# Editing a nanobody against a GIY-YIG nuclease family protein

A helix-borne glutamate, flanked by other acidic side chains and a leucine, marks the binding site on this target, a GIY-YIG nuclease family protein from Planctomycetota. All structures and binding effects described here are computed, and none is measured.

Target sequence: MFIQTESKAQGWRAVAILEGRGECLLYVGRSSTHVRGEYLEAYAELLEDDEKEACTAIHLQQWQGTPDAGRWQTKNELRVPERAKLARVA

Starting nanobody: QVQLQESGGGLVQPGGSLRLSCAASGFKLRFYQMSWVRQAPGEGREWVSSIFGNGDFTYYADSVKGRFTIARDNVKNTLYLLMDSLKSDDTAVYYCARRRIYSEAYSWGQGTQVTVSS

Modelled complex:
């Protein structure tokens, strides 16, 4: 019974949008620069190959509103790492 | 190949201090939710503390706030629990645990015994 870490942090996050599976949180930080600097390594570490194949977008989001009554709002789309080169080898 | 190995437990008097370590291998701990969980004899597991993100997001159970500090060293890939002002109620086996925050799959260490006794 762990305390969830999705508390209403006033910060930034990168989420991968997985077709047919929803969202995968890649990274959270207090600045967009930090999240932009870390999300590619998080992508490589966290997602399995089938999740990478399902990934159609990566959104950079900022928490908007108070911790109790806000939401994550997409501010930019980030580059999704290329998977097509690995598929062509097969 | 994911491994978590706790150490640093021992016998200490009330009011004393200990530093627990959890050496992680097979993954980069900074990208996961890392937690300390404890279990006293005859009781269920009790969440103690968690850390997520680049150390900006730390969380503590009310019973340990102000006395315990969770920390990590991303170069050594090691999680820490700094425990001060220990009480007899803190006696337990302490485990470190890992999960992806959208996953319910956990990896656990073997635990390290902390005993606070006069």
């Amino acid at each position: 019974m762990f305390i969830q870490t999705e508390s209403k942090a006033q910060g930034w996050r990168a989420v991968a949008i997985l077709e047919g599976r929803g969202e995968c949180l890649l990274y959270v930080g207090r600045s967009s620069t930090h999240v932009r600097g870390e999300y590619l390594e998080a992508y490589a570490e966290l997602l399995e190959d089938d999740e990478k194949e399902a990934c159609t977008a990566i959104h950079l989001q900022q928490w908007q509103g108070t911790p109790d009554a806000g939401r994550w709002q997409t501010k930019n789309e980030l580059r999704v790492p290329e998977r097509a080169k690995l598929a062509r080898v097969a | 190949q994911v491994q978590l190995q706790e150490s640093g437990g021992g016998l200490v008097q009330p009011g004393g201090s200990l530093r627990l370590s959890c050496a992680a291998s097979g993954f980069k701990l900074r990208f996961y939710q890392m937690s300390w969980v404890r279990q006293a004899p005859g009781e269920g597991r009790e969440w103690v503390s968690s850390i997520f993100g680049n150390g900006d997001f730390t969380y503590y159970a009310d019973s340990v706030k102000g006395r315990f500090t969770i920390a990590r060293d991303n170069v050594k890939n090691t999680l820490y629990l700094l425990m001060d002002s220990l009480k007899s109620d803190d006696t337990a086996v302490y485990y470190c645990a890992r999960r992806r925050i959208y996953s319910e799959a956990y990896s656990w260490g073997q635990g390290t015994q902390v005993t606070v006794s006069s």

Numbering is sequential along each chain and follows no antibody scheme. The glutamate, target E45, meets the binder's CDR1. CDR2 lies against the target strand around V28, CDR3 reaches target C24 and E51, and framework residues surround target F2.

## Trial 1: Y102A

Y102A leaves computed binding about level, so the starting sequence remains the working design. The CDR3 tyrosine rests against target C24 and hydrogen-bonds to E51, whereas alanine only grazes target E6. A new salt bridge from binder R99 to E6 may offset the loss.

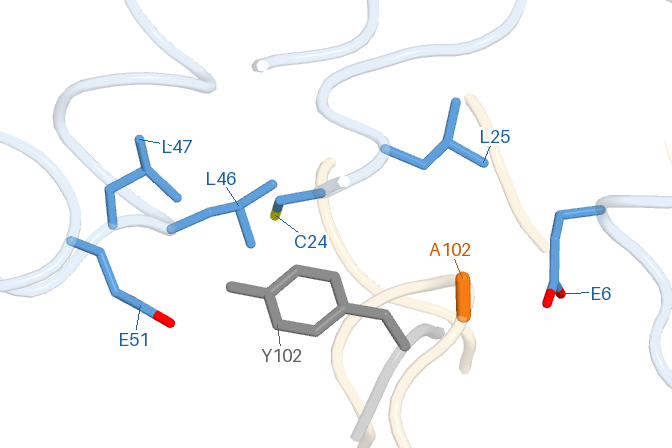
Y102A, with the old side chain gray, the new one orange, and target E6, C24 and E51 in blue. The close-ups each come from a single predicted structure, whose polar contacts are dashed; the text goes by what most predictions agree on, which may be fewer bonds.

## Trial 2: K28Y + Y102M

With K28Y + Y102M, computed binding goes down, and neither edit is kept. The variant cannot be placed reliably. In CDR1, K28 forms a salt bridge with target E41 that neutral tyrosine cannot make, a plausible cause since position 102 tolerates alanine.

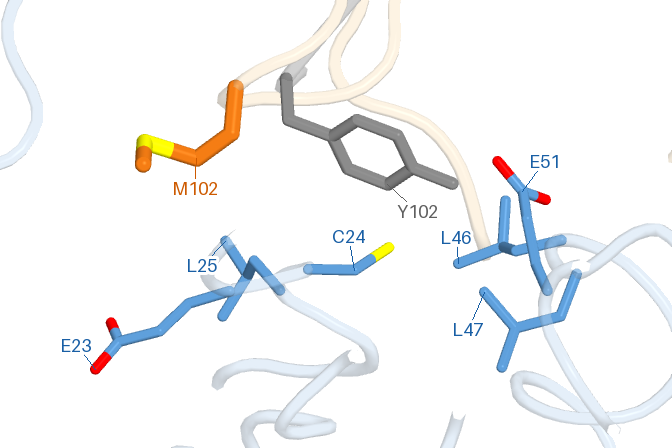
Y102M beside target C24, L25 and E51.

## Trial 3: R99L

R99L makes the modelled interface deteriorate and is dropped. Neither side chain at this CDR3 position touches the target consistently. Elsewhere, binder D56 gains a salt bridge with target R30 while binder N54 loses its packing against target H34, changes that do not clearly explain the result.

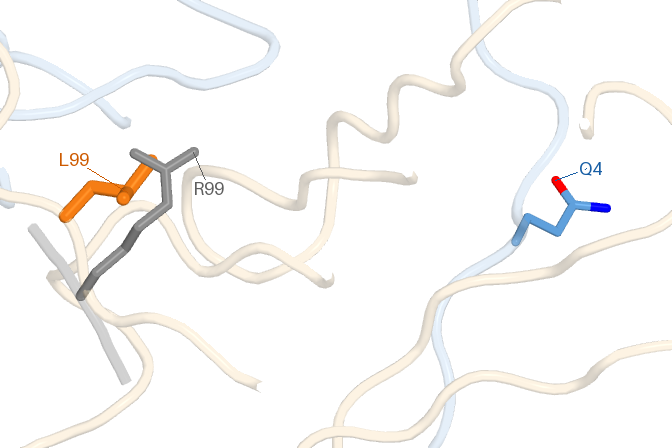
R99L with target Q4.

## Trial 4: F52M + F57R

After F52M + F57R, computed binding goes down sharply, and the working design stands. No dependable pose emerges. The original CDR2 rings cover the target strand, F52 at L25 and V28, and F57 from V28 to R30 and at nearby A9. Arginine may be repelled by target R30, though the edits are not tested separately.

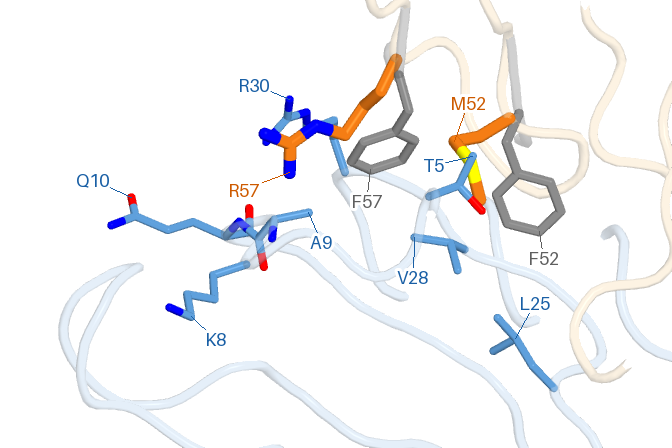
F52M + F57R laid onto the earlier design's pose, with target A9, L25, V28 and R30.

## Trial 5: S35Q + D56Q

S35Q + D56Q sends computed binding down and is discarded. In CDR1, Q35 reaches target F2, which serine does not. In CDR2, Q56 stays against target R30 and adds a backbone hydrogen bond, but binder K28 loses its packing on target E45. Removing a negative charge beside an arginine may outweigh the new contacts.

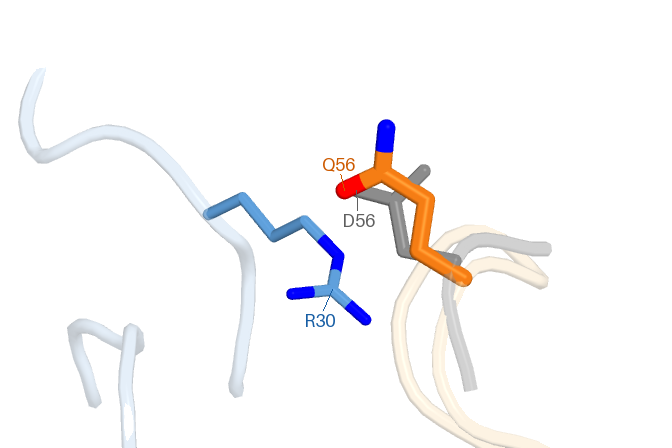
D56Q beside target R30.

## Trial 6: Y102H

Under Y102H, computed binding hardly moves, and tyrosine stays. Histidine only brushes target E6 and E23 to L25, giving up the hydrogen bond to E51, while binder N54 loses its backbone bond to target Y27. As with alanine, the tyrosine's contacts appear dispensable.

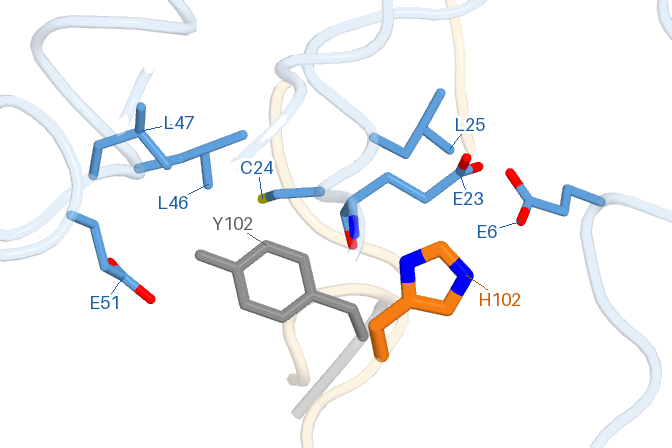
Y102H with target E6, E23, C24, L25 and E51.

## Trial 7: I101P + Y102A

With I101P + Y102A, the modelled interface improves, and both edits enter the working design. Where isoleucine meets target L25, proline also reaches C24 and L46. Binder A102 settles against target E51 and makes a backbone hydrogen bond to R21, and binder D56 forms a salt bridge with target R30. Since Y102A alone is neutral, proline probably drives the gain, perhaps by stiffening CDR3 against this nonpolar patch.

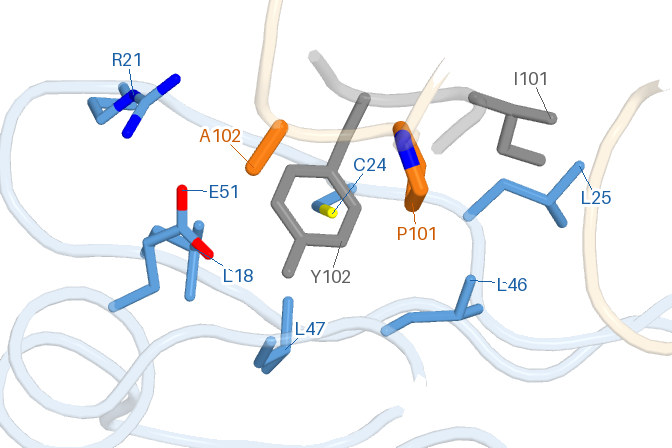
I101P + Y102A, the old binder laid onto the new pose, with target R21, C24, L25, L46 and E51.

## Trial 8: S103T

S103T takes computed binding up and is carried forward. The CDR3 serine skims target R21, and threonine skims both R21 and E51. Binder F52, Y59 and W108 gain packing near the target's N-terminus, although binder A102 loses its bond to R21. The branched side chain may act indirectly, through loop shape.

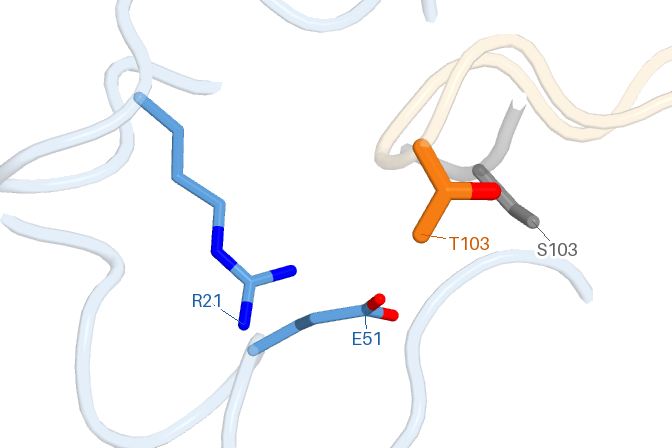
S103T near target R21 and E51.

## Trial 9: L29F + Y32W + R99L

L29F + Y32W + R99L improves the modelled interface, and the working design takes all three. In CDR1, tryptophan preserves tyrosine's packing against target E45 and L46 and its hydrogen bond to the E45 side chain, but not the bond to that residue's backbone. Binder positions 29 and 99 have no stable target contact before or after. The contacts leave the gain unexplained, especially as R99L alone is unfavorable in trial 3.

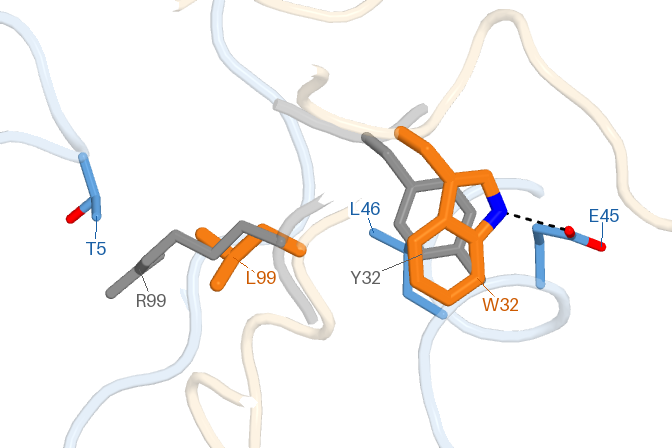
Y32W and R99L with target T5, E45 and L46.

## Trial 10: W32S + F52I + Y106D

Following W32S + F52I + Y106D, the modelled interface deteriorates severely, and the set is rejected. Serine no longer holds target E45 and L46, isoleucine keeps V28 but loses E6 and L25, and aspartate in CDR3 lets go of target F2. Stripping aromatic surface from every CDR at once is a likely cause, but no single edit can be blamed.

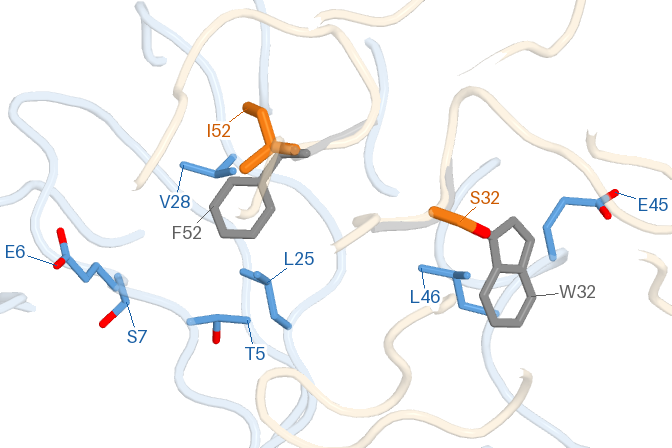
W32S and F52I with target E6, L25, V28, E45 and L46.

## Trial 11: Y106L

Y106L leaves computed binding essentially unchanged and is not adopted. Leucine leans on target I3 instead of F2, while binder V37 and W47 pick up target M1 and I3. This nonpolar end of the target seems to accept more than one hydrophobic arrangement.

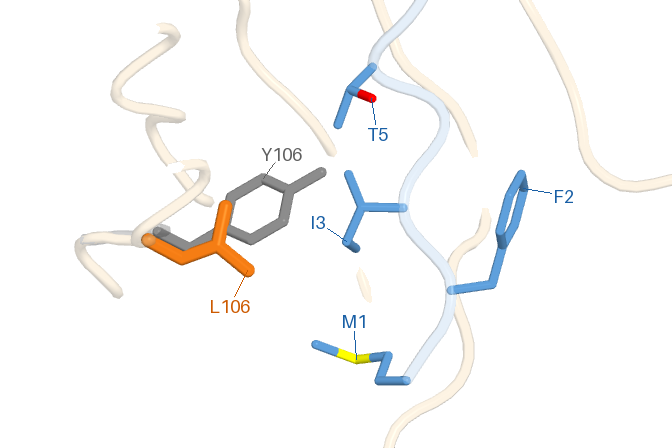
Y106L beside target M1, F2, I3 and T5.

## Trial 12: W32I + P101V + T103H

With W32I + P101V + T103H, computed binding goes down steeply, so the working design is retained. Without a trustworthy pose, the new contacts are unknown. Isoleucine cannot reproduce tryptophan's hydrogen bond to target E45, and valine lacks the ring that proline sets against target C24 and L46. Either loss, or the bulkier histidine, could contribute.

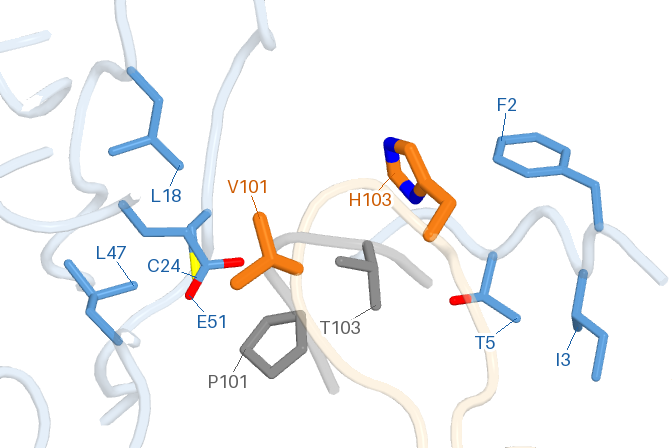
P101V and T103H with target L18, C24, L47 and E51.

## Trial 13: L99G

L99G causes the modelled interface to deteriorate greatly, and leucine stays. Neither residue has a lasting target contact, yet the pose shifts: binder P101 leaves target C24 and L46, and binder D56 loses a backbone hydrogen bond to target R30. Glycine's flexibility and missing side chain may leave CDR3 unsupported.

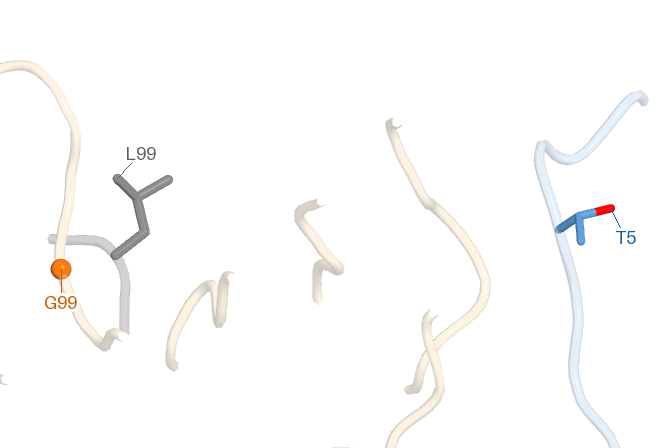
L99G with target T5.

## Trial 14: L99F

For L99F, computed binding holds steady, and the edit is set aside. Phenylalanine reaches target T5, which leucine does not, but binder P101 again parts from target C24 and L46. The contrast with glycine suggests that bulk here matters, and that losing those proline contacts need not be costly in itself.

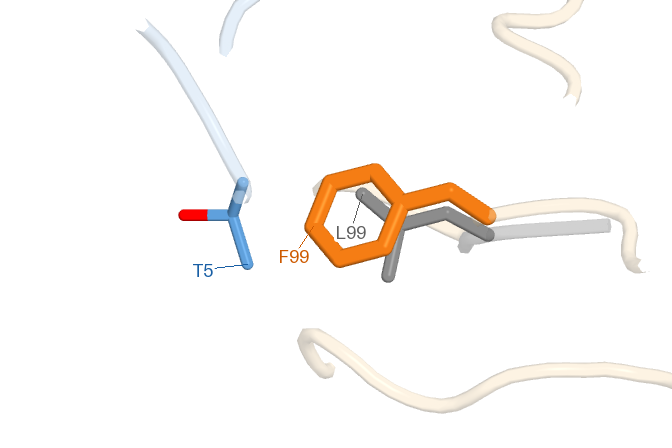
L99F with target T5.

## Trial 15: Q33D + F52S + A102I

Q33D + F52S + A102I brings computed binding down and is not kept. Isoleucine extends alanine's contact with target E51 to L18 and C24, but binder P101 loses its packing and D56 its salt bridge. Serine only glances off target V28, and the CDR1 aspartate just reaches target L25. Polar groups probably suit these nonpolar strand residues poorly.

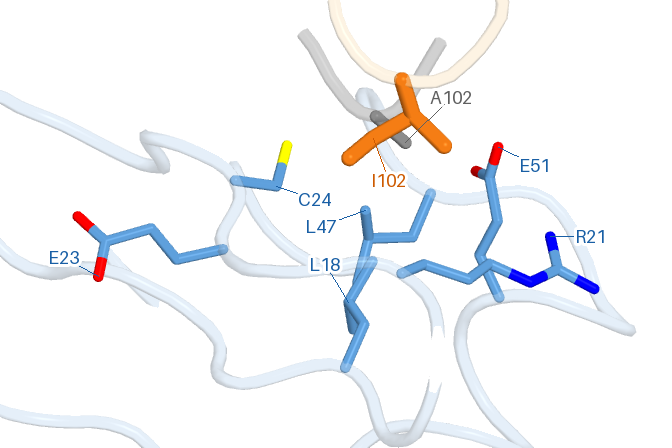
A102I with target L18, C24 and E51.

## Trial 16: W32Y

The reversion W32Y makes little difference to computed binding, so tryptophan remains. Both rings cover target E45 and L46 and hydrogen-bond to E45, with tyrosine also bonding to its backbone. By inference, the gain in trial 9 owes more to L29F, alone or together with R99L.

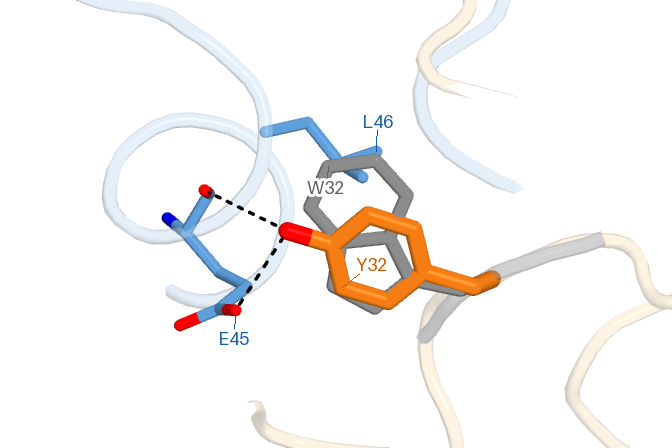
W32Y beside target E45 and L46.

## Trial 17: F52V

With F52V, computed binding goes up, and valine joins the working design. It keeps target V28 while giving up E6 and L25. Binder N54 now packs against and hydrogen-bonds to target Y27, and binder D56 bonds to the backbone of target R30. A smaller, still nonpolar side chain may let CDR2 sit closer to the strand.

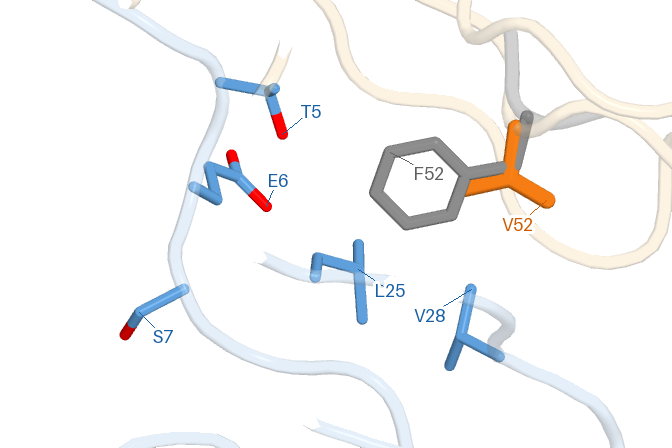
F52V with target E6, L25 and V28.

## The resulting design

The best design carries L29F + Y32W + F52V + R99L + I101P + Y102A + S103T, and its computed binding is far above that of the start, with a confidently predicted interface.

Final sequence: QVQLQESGGGLVQPGGSLRLSCAASGFKFRFWQMSWVRQAPGEGREWVSSIVGNGDFTYYADSVKGRFTIARDNVKNTLYLLMDSLKSDDTAVYYCARLRPATEAYSWGQGTQVTVSS

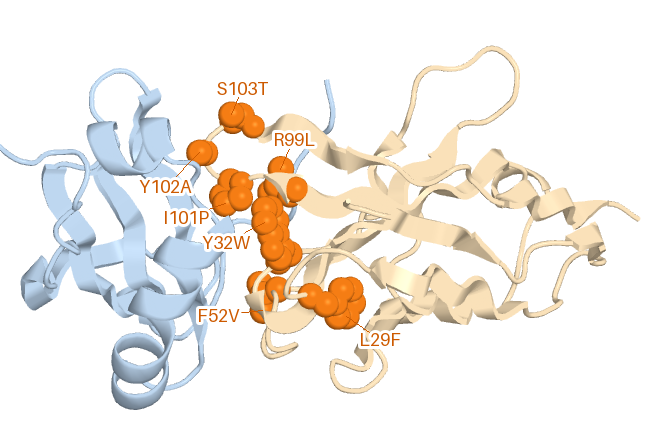
The whole final complex, with the target pale blue, the binder pale orange, and side chains that differ from the start as orange spheres.

## What this target wants from a binder

At the acidic helix, the predictions favor a basic and aromatic CDR1. Binder K28 and R30 pair with target E41, R30 also with E38, and binder F31 lies against the helix, although positions 30 and 31 are never varied. Position 32 suits a ring that can hydrogen-bond to target E45, either tyrosine or tryptophan.

Along the strand, the favored CDR2 has a compact valine at 52, polar N54 at target Y27, acidic D56 at target R30, and aromatic F57 over target V28. In CDR3, R100 pairs with target E48 and E51, and the models favor proline at 101, threonine at 103 and a substantial side chain at 99, while alanine suffices at 102. Binder V37, W108 and a tyrosine or leucine at 106 cover the target's nonpolar N-terminus.

The predictions argue clearly against glycine at binder position 99. More tentatively, because the edits come in groups, they disfavor removing the charges at 28 and 56, losing the rings at 32 and 57, and placing small polar residues against the nonpolar strand.